# Side-chain swaps in a nanobody against an HTH cro/C1-type protein

The target was an HTH cro/C1-type domain-containing protein from Eubacteriales.

Target sequence: MQKKEIIEITDYPIYYVDIMPVMEAKGISKNSLCRMTGIAYNALQRYCKSEIKRVDLDVISRICKALECDISEIIIKDED

Starting nanobody, numbered sequentially: QVQLVESGGALVQPGGSLRLSCAASGFTVRNRHMRWYRQAPGKEREWVAGMLRLSGITSYEDSVKGRFTISRDDARNTVYLQMNSLKPEDTAVYYCNVNRGIEYWGQGTQVTVSS

The predicted pose of the binder on its target:
């Protein structure tokens, strides 16, 4: 019986959420974004905090639609 | 290690000009949304200007539009804030900011507009 060697990935890129700069560039307030997307204000506040680690893809999709932006403008690969 | 170092703050008379610099290390400024904030004594820190990653699309708080210009020098990994037609209400500590999962701030540079 041959054991399969499992290589654990340890040096992988990190992605993070950064929505506020795009809102500022588009002149869209949190209140307006809530109205456009149907997302509760407290939920949107969590998405606007830099520490958020888990996202609902439906929420992200609504935000991208409202901001008329690509997902890569608000979910950024930390590649330096 | 992420580091932001602002410089260029000074005492100037109303109507004067200054250019602030934000030298960045530990990341590439072109690949990040970059922002300038300011904080006047006794007030909360407020957004002033921003530049979107890659595209370099700029945006400004209403009170500084037409007077301030954010720019970026990718070769020097530095962001600038050109400030023209300065007014006493522009007096504040100016901070540059980047989000890389958590927010990073420089130490700030003091701008004082006074006759």
């Amino acid at each position: 019986m041959q054991k399969k060697e499992i290589i654990e990935i340890t040096d992988y890129p990190i992605y993070y959420v950064d929505i506020m700069p795009v809102m500022e560039a588009k002149g869209i307030s949190k209140n307006s974004l809530c109205r456009m997307t149907g997302i509760a204000y407290n939920a949107l506040q969590r998405y606007c905090k830099s520490e958020i680690k888990r996202v609902d893809l439906d929420v992200i999709s609504r935000i991208c639609k409202a901001l008329e932006c690509d997902i890569s403008e608000i979910i950024i690969k930390d590649e330096d | 290690q992420v580091q932001l170092v602002e410089s260029g703050g000074a005492l100037v008379q109303p109507g004067g000009s200054l250019r602030l610099s934000c030298a960045a290390s530990g990341f590439t400024v072109r690949n990040r949304h970059m922002r300038w904030y300011r904080q006047a004594p006794g007030k909360e820190r407020e957004w002033v200007a921003g530049m979107l990653r890659l595209s370099g699309i700029t945006s400004y708080e209403d009170s500084v539009k037409g007077r301030f210009t954010i720019s970026r020098d990718d070769a020097r990994n530095t962001v600038y804030l050109q400030m023209n037609s300065l007014k006493p209400e522009d007096t504040a500590v100016y901070y540059c900011n980047v989000n890389r999962g958590i927010e990073y701030w420089g130490q700030g540079t003091q701008v004082t507009v006074s006759s």

All structures and binding effects here were computed, not measured.

## 1. p.Leu52Pro

Binder Leu52, in CDR2, rested against target Pro21, Val22 and Ala25. The swap p.Leu52Pro was expected to lower affinity sharply relative to the start. No reliable binding pose emerged. Proline probably covered this hydrophobic helix face poorly, and may have distorted the loop.

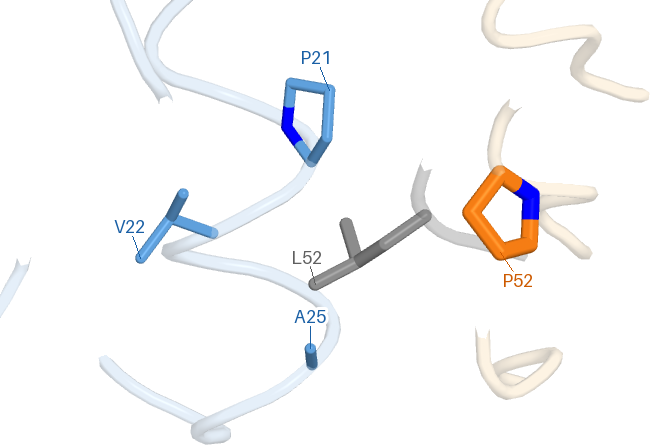
The swap p.Leu52Pro (old side chain gray, new orange) beside target Pro21, Val22 and Ala25 (blue). Here and below, any dashes link polar atoms that lie close in one sampled model; only those that persist from model to model count as bonds in the text.

## 2. p.Gly26Glu + p.His33Leu

In CDR1, Gly26 had no steady partner, while His33 touched target Asp18 and Pro21 and hydrogen-bonded to the Glu73 backbone. The predicted effect was much weaker binding. The candidate could not be placed with confidence. Leucine's inability to form a side-chain hydrogen bond may have mattered, though neither swap was isolated.

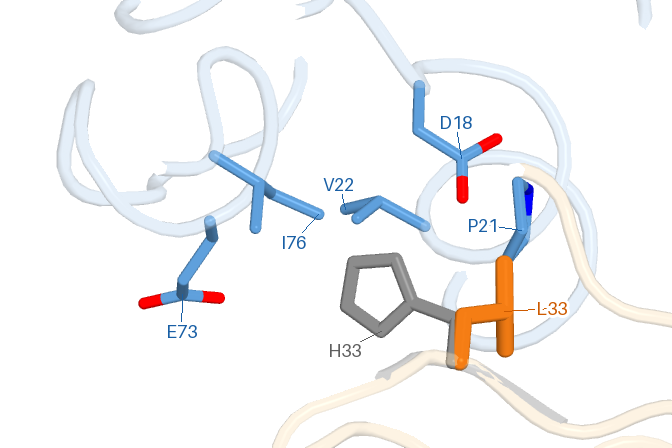
The swap p.His33Leu, overlaid on the earlier pose, near target Asp18, Pro21 and Glu73.

## 3. p.Phe27His + p.Arg100Thr

CDR1 Phe27 grazed target Asp80, and CDR3 Arg100 formed a salt bridge with target Asp78. Predicted binding held about level, and the start remained the running best. His27 still grazed Asp80, while Thr100 only brushed target Tyr16 and Asp78. The bridge seemed dispensable, perhaps offset by new packing of binder Arg32 against Tyr16.

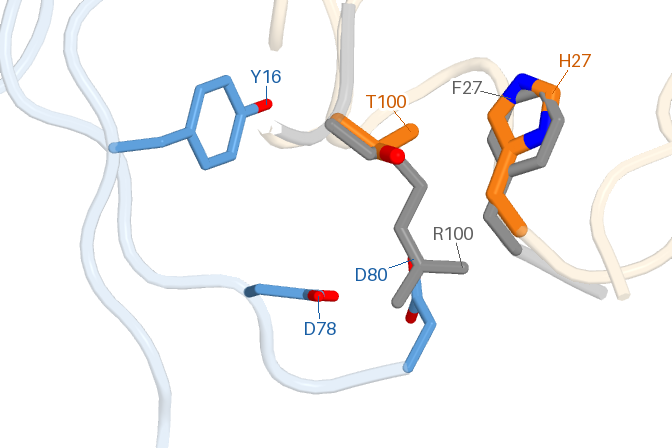
The swaps p.Phe27His + p.Arg100Thr with target Tyr16, Asp78 and Asp80.

## 4. p.Ser59Trp

CDR2 Ser59 sat against target Ala25. Tryptophan here was expected to lower affinity greatly. No convincing complex formed, suggesting too little room for an indole ring beside the target helix.

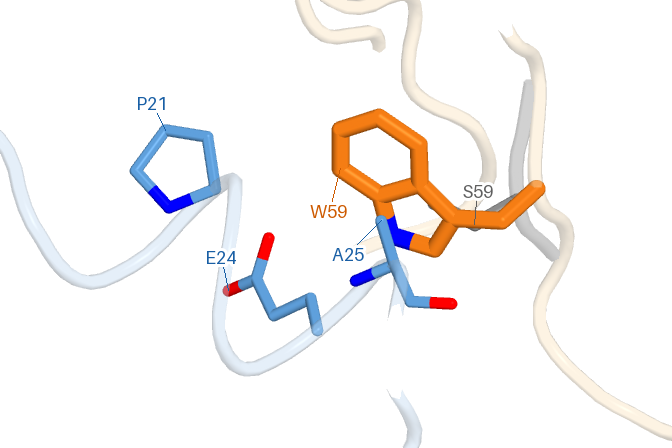
The swap p.Ser59Trp with target Pro21, Glu24 and Ala25.

## 5. p.Arg53Gln

CDR2 Arg53 hydrogen-bonded to the backbone of target Ser72 and leaned on Ile76. The modelled effect of glutamine was weaker binding. Both contacts survived, and packing changed a little elsewhere, so the contacts did not explain the decline. Losing a positive charge near an acidic target may have contributed.

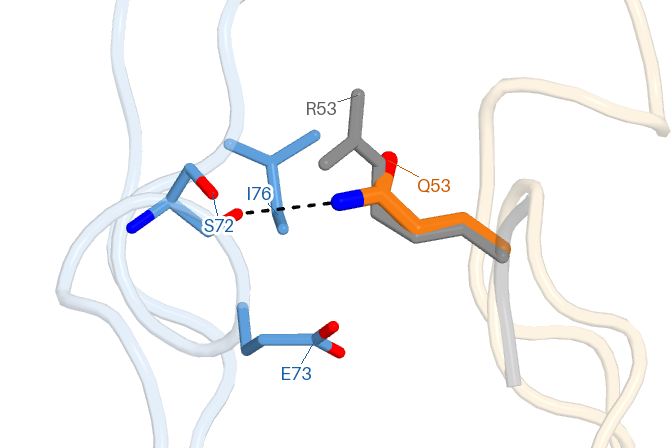
The swap p.Arg53Gln with target Ser72, Glu73 and Ile76.

## 6. p.Arg32Leu + p.Leu52Trp

CDR1 Arg32 hydrogen-bonded to target Tyr16 and formed salt bridges with Asp78 and Asp80; binder Leu52 covered the helix patch around target Val22. Modelled binding worsened greatly. The pose became uncertain, plausibly through lost charge pairing, crowding at the helix, or both.

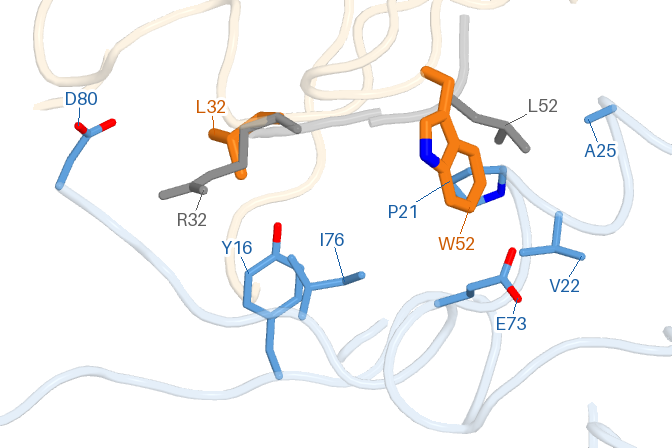
The swaps p.Arg32Leu + p.Leu52Trp with target Tyr16, Pro21, Val22 and Asp80.

## 7. p.Leu52Phe + p.Arg53Val

These CDR2 neighbours met different sites: Leu52 the helix patch, and Arg53 target Ser72 and Ile76. The pair was expected to lower affinity steeply. No dependable pose remained. A rigid ring may have fitted the patch poorly, and valine lacked arginine's reach and charge.

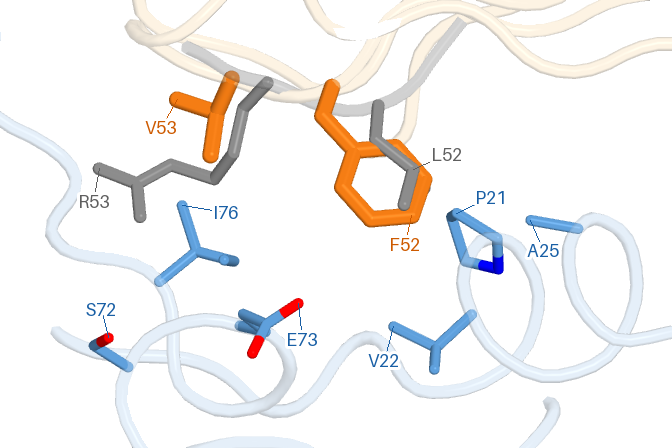
The swaps p.Leu52Phe + p.Arg53Val with target Pro21, Val22, Ser72 and Ile76.

## 8. p.Arg32Met + p.Arg35Tyr

Binder Arg32 paired with target Asp78 and Asp80, while Arg35, also in CDR1, paired with target Glu24 and touched Pro21. The predicted effect was far weaker binding. The candidate found no clear seat, perhaps because neutral side chains could replace neither set of salt bridges.

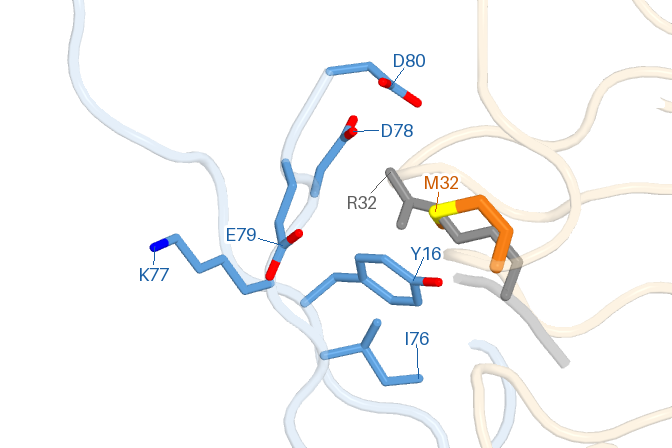
The swap p.Arg32Met with target Tyr16, Asp78 and Asp80.

## 9. p.Phe27Tyr + p.Arg35Ser

Binder Phe27 skimmed target Asp80, and binder Arg35 engaged target Pro21 and Glu24. Computed binding worsened. Tyr27 kept the faint contact, but Ser35 scarcely reached Glu24. The lost salt bridge and packing were the likelier cause, although the swaps were not separated.

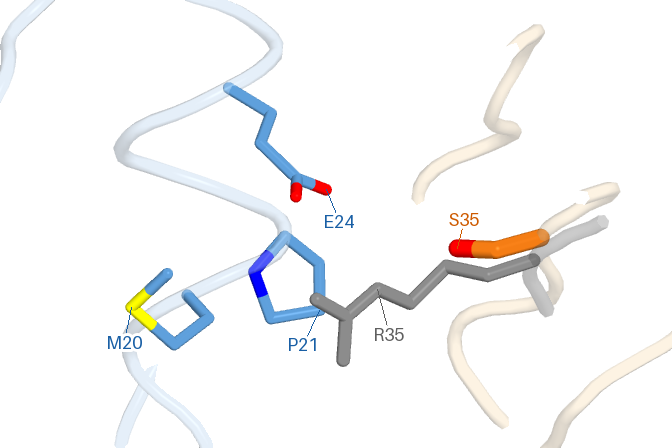
The swap p.Arg35Ser with target Met20, Pro21 and Glu24.

## 10. p.Asn99Leu

CDR3 Asn99 hydrogen-bonded to target Asp18, the Val17 backbone and, through its own backbone, Tyr16; it also touched Ser50. Leucine was expected to lower affinity severely. It lay against Tyr16, Asp18 and Ser50 but made none of those bonds. Similar size was apparently no substitute for polarity.

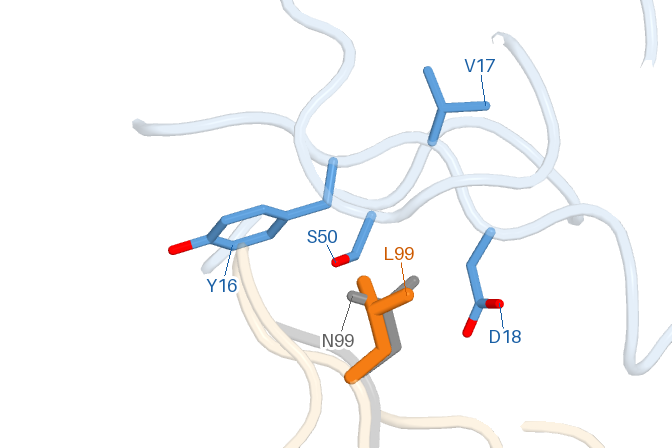
The swap p.Asn99Leu with target Tyr16, Val17, Asp18 and Ser50.

## 11. p.His33Met + p.Leu52Ile

Binder His33 and Leu52 both touched target Pro21, with His33 also bonding to the target's Glu73 backbone. The computed effect was much weaker binding. No trustworthy pose resulted. Methionine gave up a hydrogen-bond donor and isoleucine branches nearer the backbone; either could have spoiled the fit.

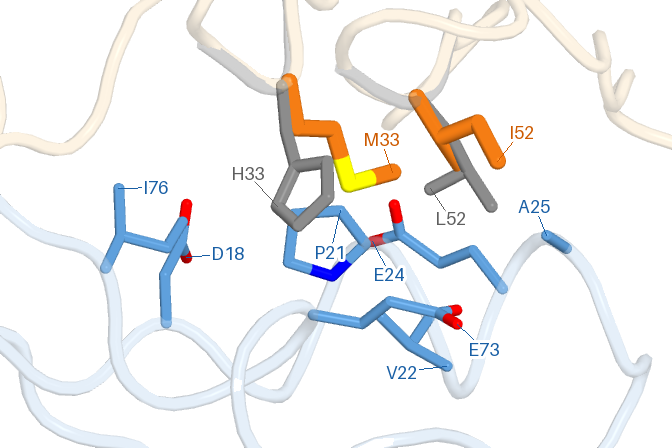
The swaps p.His33Met + p.Leu52Ile, overlaid on the earlier pose, near target Asp18, Pro21 and Val22.

## 12. p.His33Tyr + p.Ser59Gly

Binder His33 met target Asp18, Pro21 and Glu73, and binder Ser59 met target Ala25. Predicted binding worsened. In a shifted pose, Tyr33 touched Pro21 and hydrogen-bonded to target Glu24, while Gly59 hardly reached Ala25. Binder Ser55 gained a bond to Glu73, but binder Asn99 lost hold of target Tyr16. The larger ring may have forced this rearrangement.

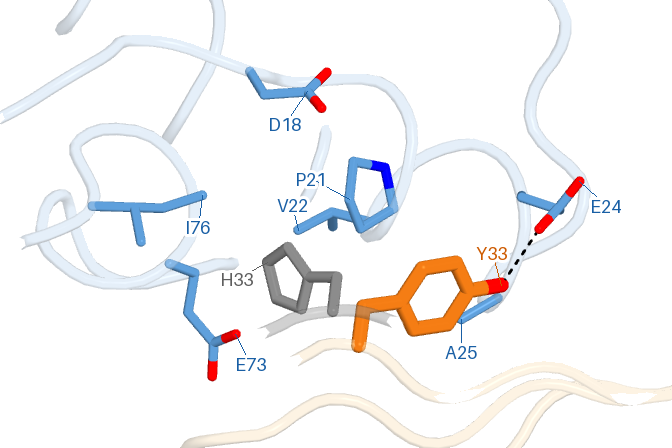
The swap p.His33Tyr with target Asp18, Pro21, Glu24 and Glu73.

## 13. p.Asn31Arg

CDR1 Asn31 made only glancing contact with target Ile76 and Asp80. Arginine was expected to raise affinity, and this candidate replaced the start as the running best. Arg31 lay along target Glu79, forming a salt bridge and hydrogen-bonding to its backbone, while binder Thr28 gained packing against Asp80. Length and positive charge probably let arginine reach the acidic tail.

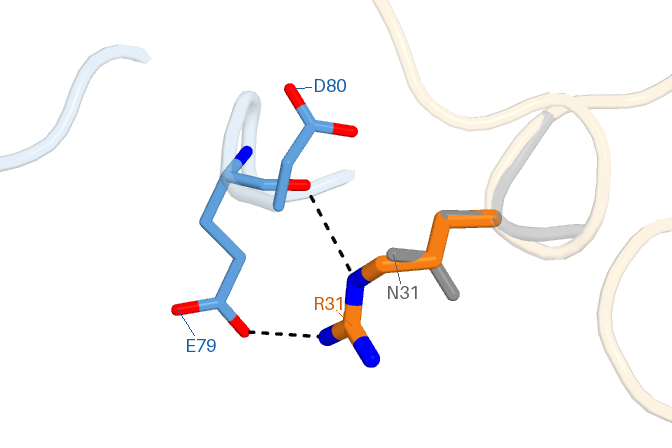
The swap p.Asn31Arg with target Glu79 and Asp80.

## 14. p.Asn99Ile

In the new running best, Asn99 still hydrogen-bonded to target Tyr16, Val17 and Asp18. The predicted effect of isoleucine was far weaker binding. No pose could be trusted. Like leucine, isoleucine presumably left the target's polar groups unsatisfied.

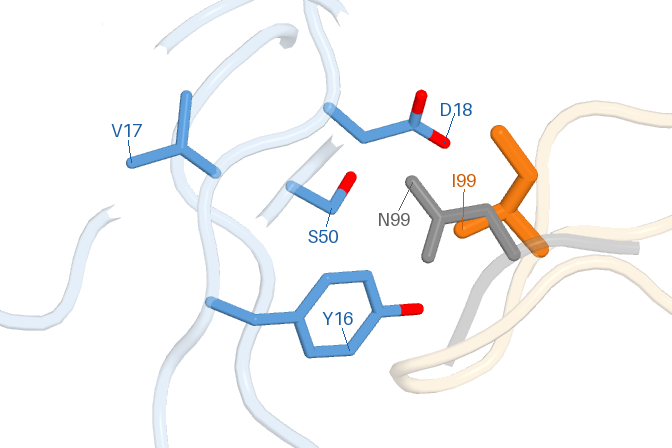
The swap p.Asn99Ile with target Tyr16, Val17, Asp18 and Ser50.

## 15. p.His33Tyr

Binder His33, beside target Asp18, Pro21 and Glu73, was now swapped alone. Modelled binding worsened greatly. The complex had no well-defined arrangement, consistent with tyrosine being too bulky here. Candidate 12 had kept a pose, but also differed at binder positions 31 and 59.

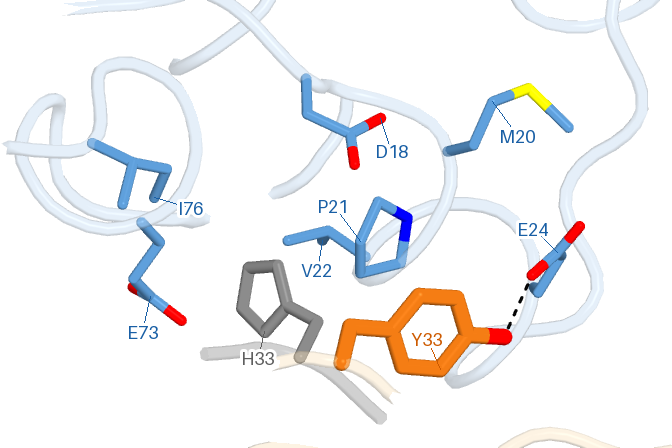
The swap p.His33Tyr with target Asp18, Pro21, Glu73 and Ile76.

## 16. p.Leu52Met

Binder Leu52 still covered target Pro21, Val22 and Ala25. Methionine was expected to lower affinity sharply. It yielded no reliable pose. Since both residues are hydrophobic, the patch probably favored leucine's particular branched shape.

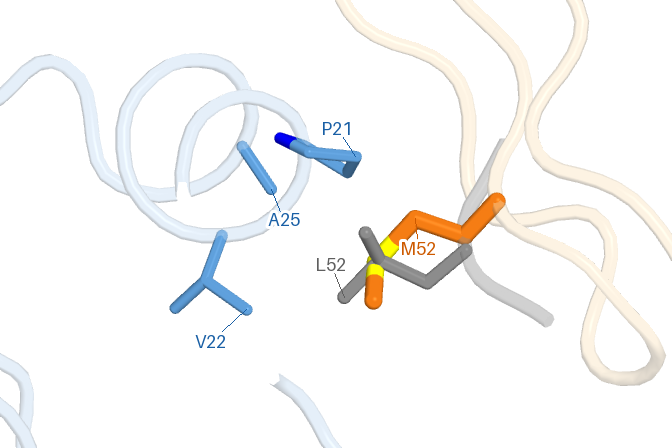
The swap p.Leu52Met with target Pro21, Val22 and Ala25.

## 17. p.His33Asn + p.Asn99Lys

Binder His33 and Asn99 both touched target Asp18, and bonded to the backbones of target Glu73 and Val17, respectively. The predicted effect was stronger binding, and both swaps joined Arg31 in the running best.

Asn33 gave up Glu73, hydrogen-bonded to Asp18 and stayed against target Pro21. Lys99 lay against Asp18 and bonded to the backbones of target Val17, Tyr47, Cys48 and Ser50, although binder Gly101 lost its backbone bond to target Glu51. Lysine's ammonium group plausibly suited a cluster of carbonyl oxygens while Asn33 took over the bond to Asp18. Neither swap could be credited alone.

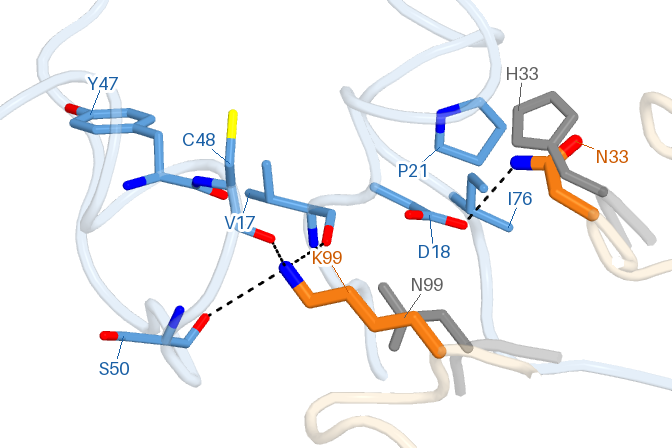
The swaps p.His33Asn + p.Asn99Lys with target Val17, Asp18, Tyr47, Cys48 and Ser50.

## 18. p.Phe27Arg + p.Lys99Tyr

Binder Phe27 grazed target Asp80, while binder Lys99 engaged that backbone cluster. Computed binding worsened greatly. Arg27 settled against Asp80, but Tyr99 kept only the bond to target Ser50 and contact with Asp18. Binder Arg31 also loosened its hold on the tail. A single hydroxyl probably could not replace the ammonium group, though Arg27 may have shared the blame.

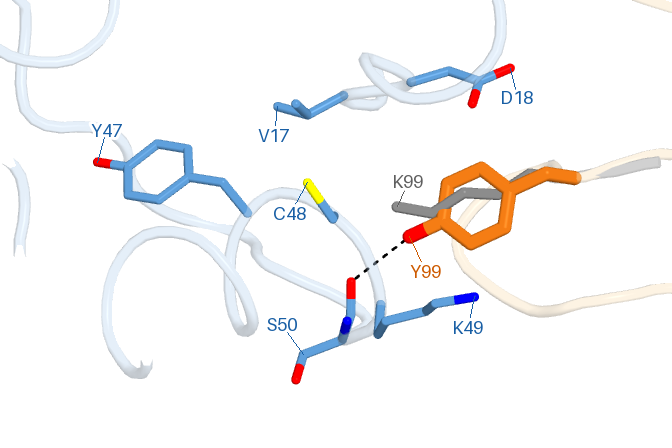
The swap p.Lys99Tyr with target Val17, Asp18, Tyr47, Cys48 and Ser50.

## 19. p.Ile57Val + p.Gly101Val

CDR2 Ile57 had no consistent contact, and CDR3 Gly101 only brushed target Tyr16, Ser50 and Glu51. The pair was expected to raise affinity, and both swaps were kept. Val57 just reached target Ala25, and Val101 pressed against Glu51 in place of binder Ile102. Binder Arg100 gained packing against Tyr16, while Lys99 lost its bond to target Cys48. Better filling beside Glu51 may have helped, but neither swap was tested alone.

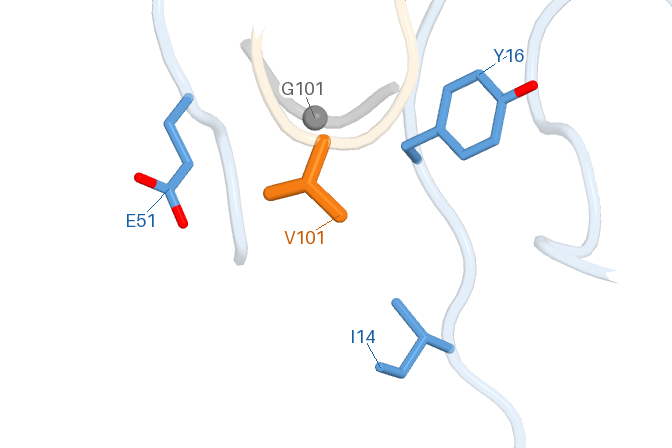
The swap p.Gly101Val with target Ile14, Tyr16 and Glu51.

## The final design and what the target favored

Candidate 19 was the overall best, carrying p.Asn31Arg + p.His33Asn + p.Ile57Val + p.Asn99Lys + p.Gly101Val. It was predicted to bind far better than the start, with a confidently modelled interface.

Final sequence: QVQLVESGGALVQPGGSLRLSCAASGFTVRRRNMRWYRQAPGKEREWVAGMLRLSGVTSYEDSVKGRFTISRDDARNTVYLQMNSLKPEDTAVYYCNVKRVIEYWGQGTQVTVSS

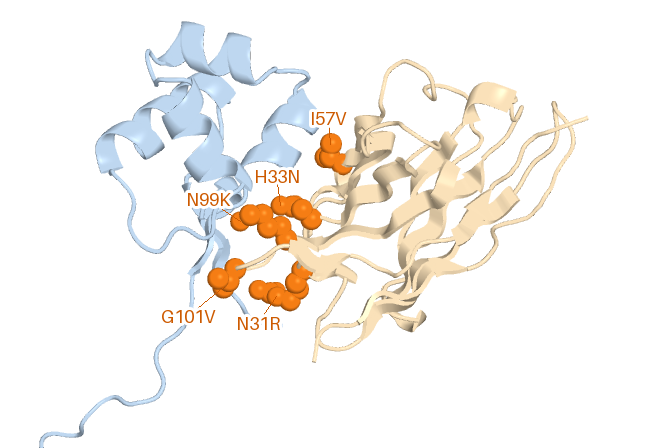
The final complex, with the target pale blue, the binder pale orange and side chains changed from the start as orange spheres.

The predictions favored long, positive side chains facing the target's acids: binder Arg31 and Arg32 at the tail from Asp78 to Asp80, and binder Arg35 at Glu24. Arginine was also preferred at binder position 53, but seemed optional at 100. Binder Thr28 and Trp47 bonded to target Asp80 and Glu24, respectively, and were never varied.

Around target Asp18, the predictions favored hydrogen-bond donors, best met by compact Asn33 together with Lys99 in the binder. They also favored leucine at binder position 52, against the hydrophobic helix patch, and valines at 57 and 101 as a pair. The predictions argued against reshaping Leu52, placing hydrophobic side chains or tyrosine at 33 or 99, adding a large ring at 59, or removing the charges at 32 and 35, although that last warning rested on paired swaps.